# Side-chain replacements in a nanobody against FliS

The starting design was a 122-residue nanobody modelled against a helical surface of FliS, a flagellar secretion chaperone from Myxococcia.

Target sequence: MHNPYQSSRVLTADRGQLLLMLYDGALRFNGQAVDEIGRGQYLKALPYMRRVMAIVQELSAMLDHSRAPEICANLERLYQFVLDRIVAAQTDRSAKPLADVTRILGDLRQTWQEALEKANDKKPMERTG

Starting nanobody: QVQLQESGGGLVQAGGSLRLSCAVSGSLSSLSIMDWYRQAPGKQRELVASLIGGGRTQYADSVKGRFTITRDNAKNTVYLQMNSLKPEDTAVYYCHADRVSNIEGLEVVEYWGQGTQVTVSS

Co-folded model of the target and the binder:
């Protein structure tokens, strides 16, 4: 006999946890890049900035434009701006553009966490995509 | 496992062209960034070109307008087209990639090829 509770919980929770983990990783690597630049170690900051870029591309790849096109378009614009700020930090050899990365990804993370908490409070028997 | 294998290097006269290939074993679509680096004798390894998802590219100033990075998903291959080659382009060229992994917590894993020699004679 099939157990629908296990399938429903796994599918619903896994996507949300993955999303938050990606934001947290990007914020952590961005902070490490800021720290290395602040210590005058620009070459050591480069790998951290590249990791942030890779994670932002993964976040972009997760968007399902067919279900929420306006929200996805807005997120894509924010992700492109984040990538532009990382490039500016590389060009300027400066942590200043990375402050925008922290602010935007931090705000998005908070927004997603609140949305996921509200969805769990009103959780239907099964989530539809 | 992802493995990267470069080919297409060689000796070419200044002003000439060469196309490097990077064959990817494993899934090219799972890689977040694909790059070419180069290292001349006695110099530090430097980024030459990056292909970031969605068609976004970056180039070192020294190669802008002369080099083009592309991918062919059907052949699981990334290319570096090098035109108007100069003796200063002489180096070992390395294919490089990043992959986001979340199997045991979040990490960004790097892969490197073995390198292919490009020599530009004057």
């Amino acid at each position: 006999m099939h157990n629908p509770y296990q399938s429903s919980r796994v599918l619903t929770a896994d996507r949300g946890q993955l999303l938050l983990m990606l934001y947290d990783g990007a914020l952590r690597f961005n902070g490490q890049a800021v720290d290395e630049i602040g210590r005058g170690q620009y070459l050591k900051a480069l790998p951290y900035m590249r990791r942030v870029m890779a994670i932002v591309q993964e976040l972009s790849a997760m968007l399902d434009h067919s279900r929420a096109p306006e929200i996805c378009a807005n997120l894509e614009r924010l992700y492109q701006f984040v990538l532009d700020r990382i490039v500016a930090a590389q060009t300027d050899r400066s942590a200043k553009p990375l402050a925008d990365v922290t602010r935007i990804l931090g705000d998005l993370r908070q927004t997603w966490q609140e949305a996921l908490e509200k969805a769990n409070d009103k959780k239907p028997m099964e989530r539809t995509g | 496992q992802v493995q990267l294998q470069e080919s297409g290097g060689g000796l070419v006269q200044a002003g000439g062209s060469l196309r490097l290939s990077c064959a990817v074993s494993g899934s090219l679509s799972s890689l977040s960034i694909m790059d070419w680096y180069r290292q001349a004798p006695g110099k530090q390894r430097e980024l030459v070109a990056s292909l970031i998802g969605g068609g976004r590219t970056q180039y070192a100033d020294s190669v802008k307008g002369r080099f083009t990075i592309t991918r062919d998903n059907a052949k699981n291959t990334v290319y570096l087209q090098m035109n108007s080659l100069k003796p200063e382009d002489t180096a070992v060229y390395y294919c490089h990639a990043d992959r986001v992994s979340n199997i045991e917590g979040l990490e960004v894993v790097e892969y490197w090829g073995q390198g292919t020699q490009v020599t530009v004679s004057s």

All structures were computed, so every effect on binding is a prediction and not a measurement. Residues are numbered sequentially along each chain, not by an antibody scheme.

The binder's CDR3 loop lay across a largely nonpolar patch: V100 met target I55, N102 met target L18, L106 covered target M21, L22 and G25, and V108 rested against target F29 and R51. In CDR1, I33 leaned on target R50 while D35 formed a salt bridge with it. In CDR2, I52 touched target M53 and Q58 hydrogen-bonded to target Q90. Each trial began from the best design so far, called the parent.

## Trial 1: D35I and G53N

Next to the parent, the D35I/G53N variant was predicted to bind the target worse. I35 gave up the salt bridge to target R50 and only grazed target M53, while N53 in CDR2 found no steady partner. The binder shifted, gaining hydrogen bonds elsewhere but losing the one to target Q90. The missing charge pair was a plausible cause, though neither replacement was tested alone. Both were dropped.

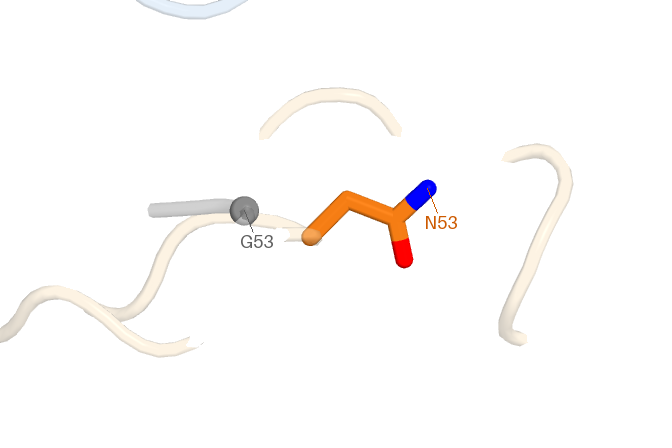
G53N, with the old binder laid onto the new pose, the old side chain gray and the new orange; target residues, blue in other close-ups, are too distant to be drawn. In every panel, a dashed line is a polar contact in that particular model; the text follows the consensus of the predictions, so the two can differ.

## Trial 2: D98P

In comparison to the parent, the binder carrying D98P showed a predicted gain in affinity. D98 in CDR3 had made no lasting contact, whereas proline settled against target A54. Binder I33 moved from target R50 to Q57, and binder Q58 gained a hydrogen bond to target R50. In this arrangement, a small nonpolar ring probably suited the alanine better than an unpaired charge did. D98P was carried forward.

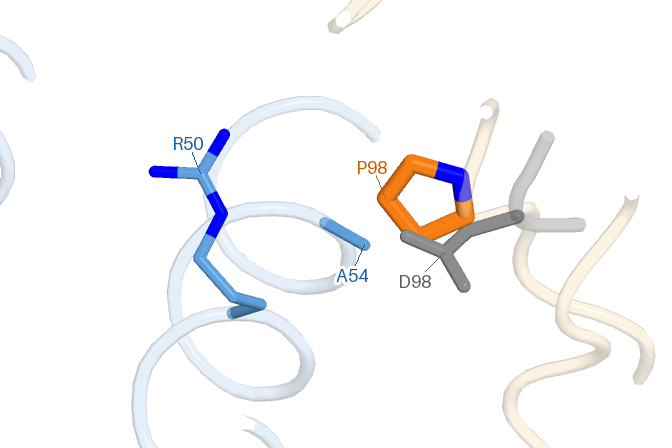
D98P beside target R50 and A54.

## Trial 3: V108F

With V108F on the binder, computed affinity fell sharply relative to the parent. Valine had touched target R51 and I55, and phenylalanine added F29. Binder I103 reached target L18 and L22, but binder P98, N102 and L106 lost contact with target A54, L18 and L22, respectively. The larger ring seemed to fit only by disturbing the rest of CDR3, and V108 stayed.

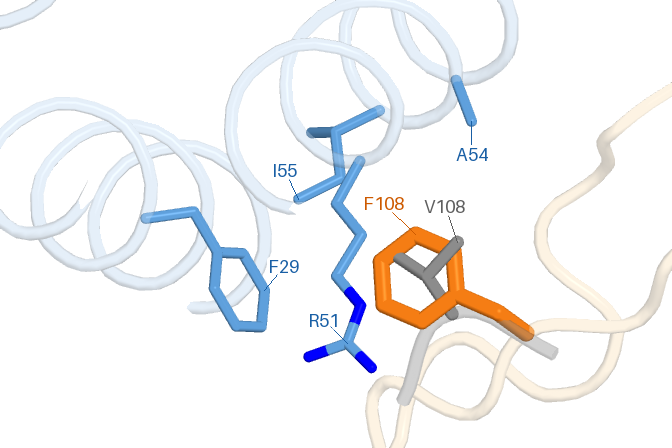
V108F with target F29, R51, A54 and I55.

## Trial 4: I33T and R56N

Per the model, I33T with R56N probably impaired recognition of the target severely. Binder position 33 traded packing against target M53 and Q57 for a hydrogen bond to Q57. In CDR2, position 56 traded a salt bridge with target D84 for a hydrogen bond to it and contact with target V87. The binder moved, and its D35, S50 and Q58 all lost their bonds to target R50, which may have outweighed new contacts from binder S29. The parent stood.

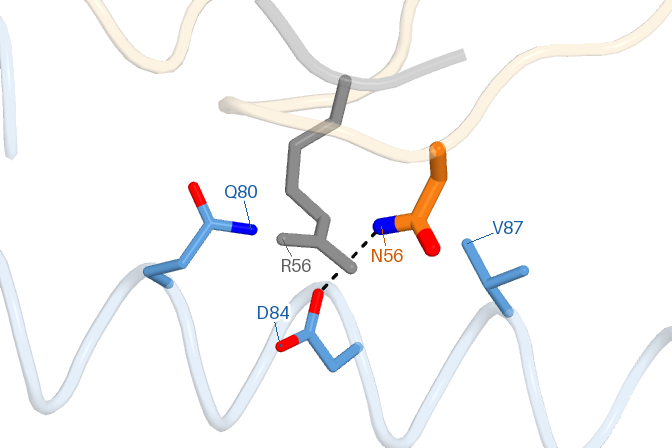
R56N with target Q80, D84 and V87.

## Trial 5: V100N and L106E

Following V100N and L106E, the complex was predicted to be far less stable. Binder V100 had contacted target A54, I55 and E58, and L106 had covered target M21, L22 and G25. The variant could not be placed reliably, so its contacts were unknown. Polar and charged groups likely suited this greasy patch poorly, and neither was kept.

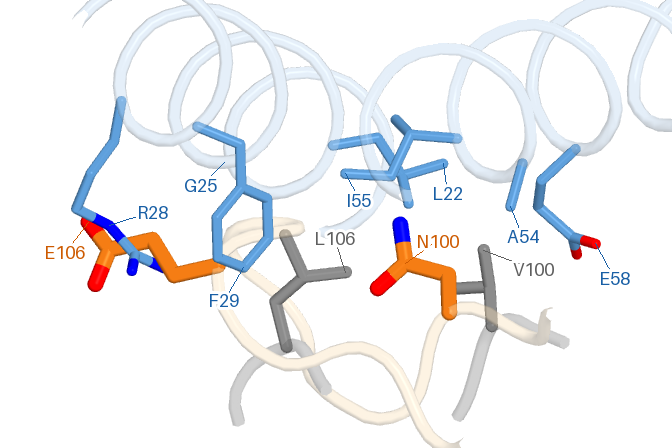
V100N and L106E laid onto the parent's pose, near target L22, G25, A54, I55 and E58.

## Trial 6: S50R and V100Y

Next to the parent, the S50R/V100Y variant was expected to bind much worse. Binder S50 in CDR2 had hydrogen-bonded to target R50, so arginine there could have brought like charges together. Tyrosine may have crowded the space V100 occupied beside target A54, I55 and E58. No dependable structure emerged to check either idea, and both replacements were discarded.

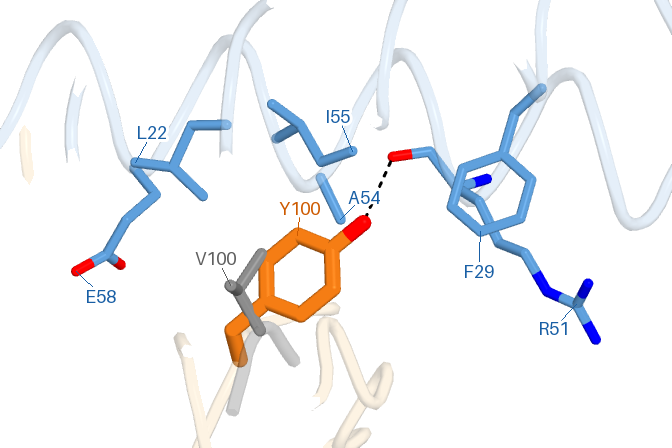
V100Y among target L22, F29, R51, A54, I55 and E58.

## Trial 7: P98D and N102P

Compared with the parent, the binder carrying P98D and N102P gained predicted affinity. Position 98 left target A54, and the restored aspartate now formed a salt bridge with target R51. Binder N102 had rested on target L18, whereas P102 only brushed L18 and M21. The binder shifted: its S30 hydrogen-bonded to target E58 and its L31 met target I55 and E58, while its R56 lost the bridge to target D84.

This variant differed from the start only by N102P, so that proline plausibly shaped CDR3 for an arrangement in which D98 had a partner. It became the parent.

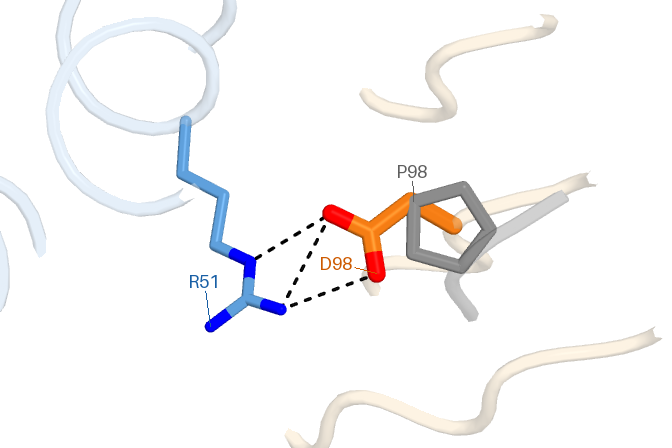
P98D beside target R51, with the old binder laid onto the new pose.

## Trial 8: R56I and Q58I

With R56I and Q58I, modelled affinity decreased relative to the parent. Both positions still touched target M53, with I56 adding target Q57 and L83 and I58 adding target R50. However, the hydrogen bond to target Q90 vanished, as did the backbone hydrogen bond between binder I52 and target Q57. Extra nonpolar contact apparently did not repay those losses, and the pair was dropped.

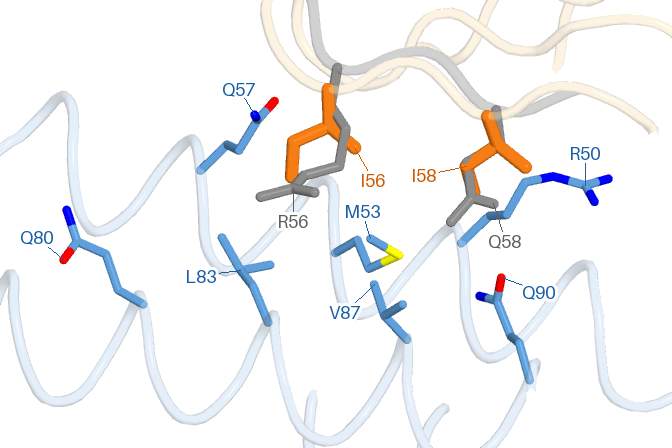
R56I and Q58I near target R50, M53, Q57, L83 and Q90.

## Trial 9: G54F and Q58K

According to the model, G54F with Q58K probably weakened recognition greatly. G54 in CDR2 had just skimmed target Q57, and Q58 had engaged target M53 and Q90. The variant had no trustworthy placement, leaving the cause open. A bulky ring may have strained the loop, or lysine may have been repelled by target R50. The parent was retained.

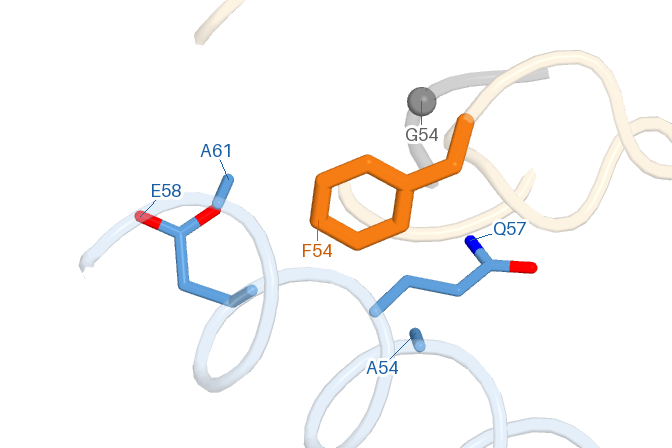
G54F laid onto the parent's pose, with target A54, Q57, E58 and A61.

## Trial 10: I52L

Following I52L, the computed complex was much less stable than the parent's. Binder I52 had nestled among target R50, M53 and A54, with a backbone hydrogen bond to target Q57. Leucine yielded no convincing bound arrangement. Since the two side chains match in size and are both nonpolar, the site probably depended on isoleucine's branching close to the backbone. I52 stayed.

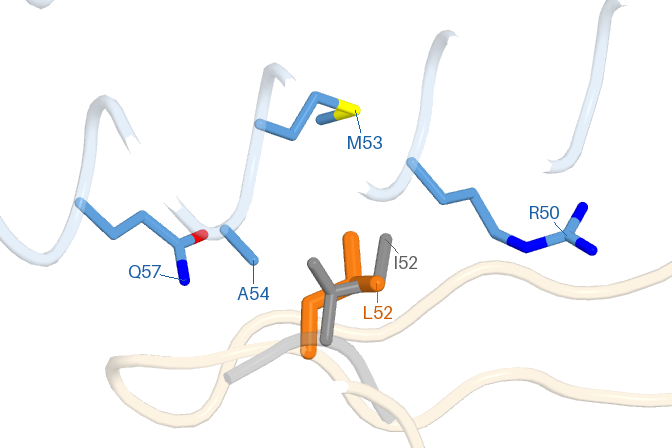
I52L laid onto the parent's pose, with target R50, M53, A54 and Q57.

## Trial 11: I33D and L106F

Next to the parent, the I33D/L106F variant was predicted to bind far worse. Binder I33 had lain against target R50, R51 and A54, and L106 against target L22, G25 and F29. The new contacts could not be established. Aspartate might have seemed a match for two arginines, but it removed nonpolar surface, and phenylalanine may have been too bulky. Neither was kept.

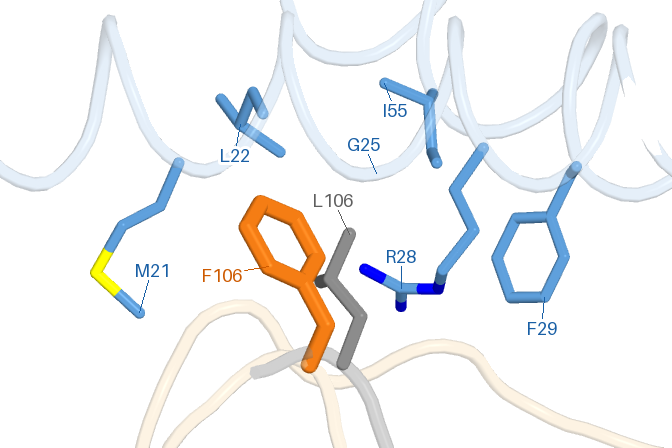
L106F with target M21, L22, G25, R28, F29 and I55.

## Trial 12: Q58I

In comparison to the parent, the binder carrying Q58I alone showed a large loss of predicted affinity. Isoleucine could not hydrogen-bond to target Q90 and scarcely reached target M53, and the backbone bond between binder I52 and target Q57 disappeared again. The milder loss in trial 8 suggested that R56I had partly compensated there. Q58 was retained.

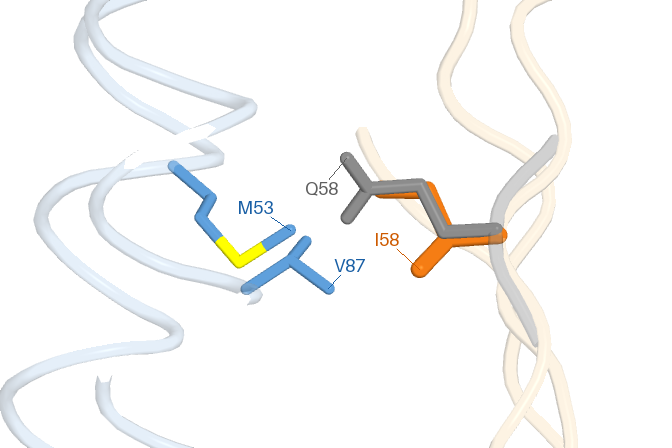
Q58I near target M53 and V87, with the old binder laid onto the new pose.

## Trial 13: L31I and L106V

With L31I and L106V, computed affinity roughly matched the parent's. In CDR1, I31 kept contact with target E58 and exchanged target I55 for A54. V106 still covered target L22, G25 and F29, and took over a backbone hydrogen bond to target R28 from binder G105. These conservative replacements appeared to be tolerated together, but the parent stayed.

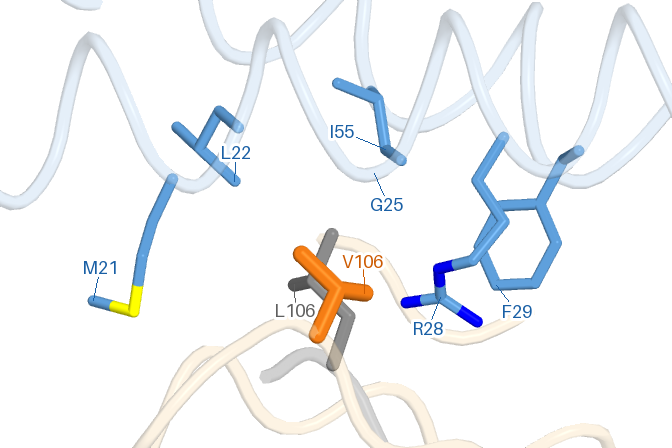
L106V with target M21, L22, G25, R28, F29 and I55.

## Trial 14: D98T and E110I

Per the model, D98T with E110I probably impaired recognition badly. Both removed CDR3 negative charges near target R51, which had formed a salt bridge with D98 and lightly touched E110. Leaving that arginine unpaired was a plausible cause, although the variant's position was too uncertain to confirm it. Both were discarded.

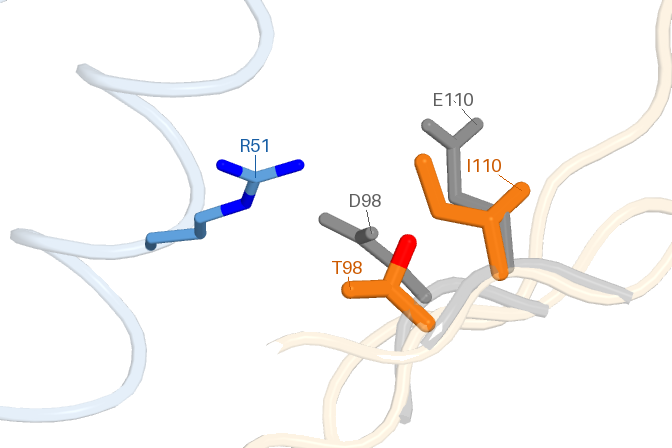
D98T and E110I laid onto the parent's pose, beside target R51.

## Trial 15: L31I and G54R

Following L31I and G54R, the complex was predicted to be more stable than the parent's. I31 kept leucine's contacts with target I55 and E58 and added target A54. Where binder G54 had only skimmed target Q57, R54 formed a salt bridge with target E58 and lay against target A61. The charge pair and the fuller packing could both have helped, as neither replacement was tested alone. Both were carried forward.

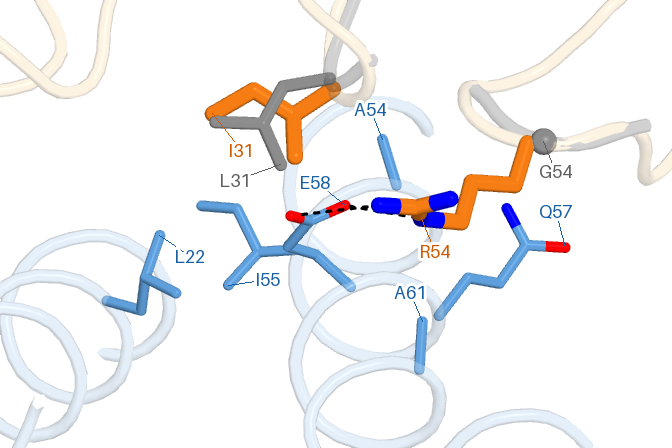
L31I and G54R with target L22, A54, I55, Q57, E58 and A61.

## The resulting design and what FliS favors

The best design came from trial 15. It differed from the start by L31I, G54R and N102P and was predicted to bind far better, with a confidently modelled interface.

Final nanobody: QVQLQESGGGLVQAGGSLRLSCAVSGSLSSISIMDWYRQAPGKQRELVASLIGRGRTQYADSVKGRFTITRDNAKNTVYLQMNSLKPEDTAVYYCHADRVSPIEGLEVVEYWGQGTQVTVSS

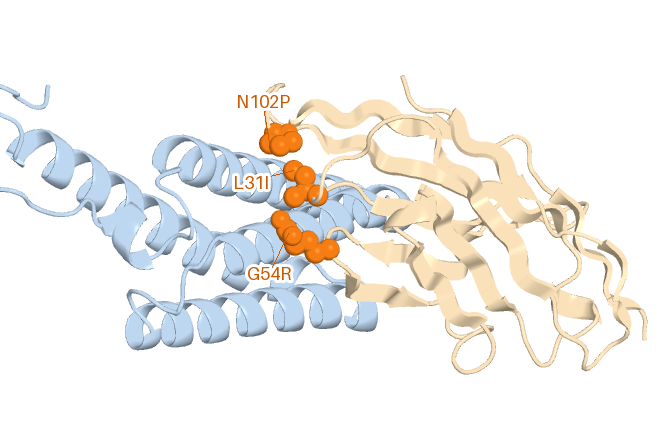
The whole final complex, with the target pale blue, the binder pale orange and the side chains that differ from the start as orange spheres.

The predictions favored medium-sized aliphatic side chains against the target's helices. Binder I31, I33 and I52 surrounded target A54, binder V108 met target F29 and R51, and leucine, or perhaps valine, at binder position 106 covered target L22, G25 and F29.

Around that core, they favored matched polar partners: binder D35 and D98 for target R50 and R51, binder R54 for target E58, and binder Q58 for target Q90. Proline at binder position 102 seemed to help through loop shape more than contact.

The clearest things to avoid, judging by single replacements, were phenylalanine at binder position 108, leucine at 52 and isoleucine at 58. Paired replacements argued more tentatively against putting polar or aromatic groups into the aliphatic core, or removing the acids that faced the target's arginines.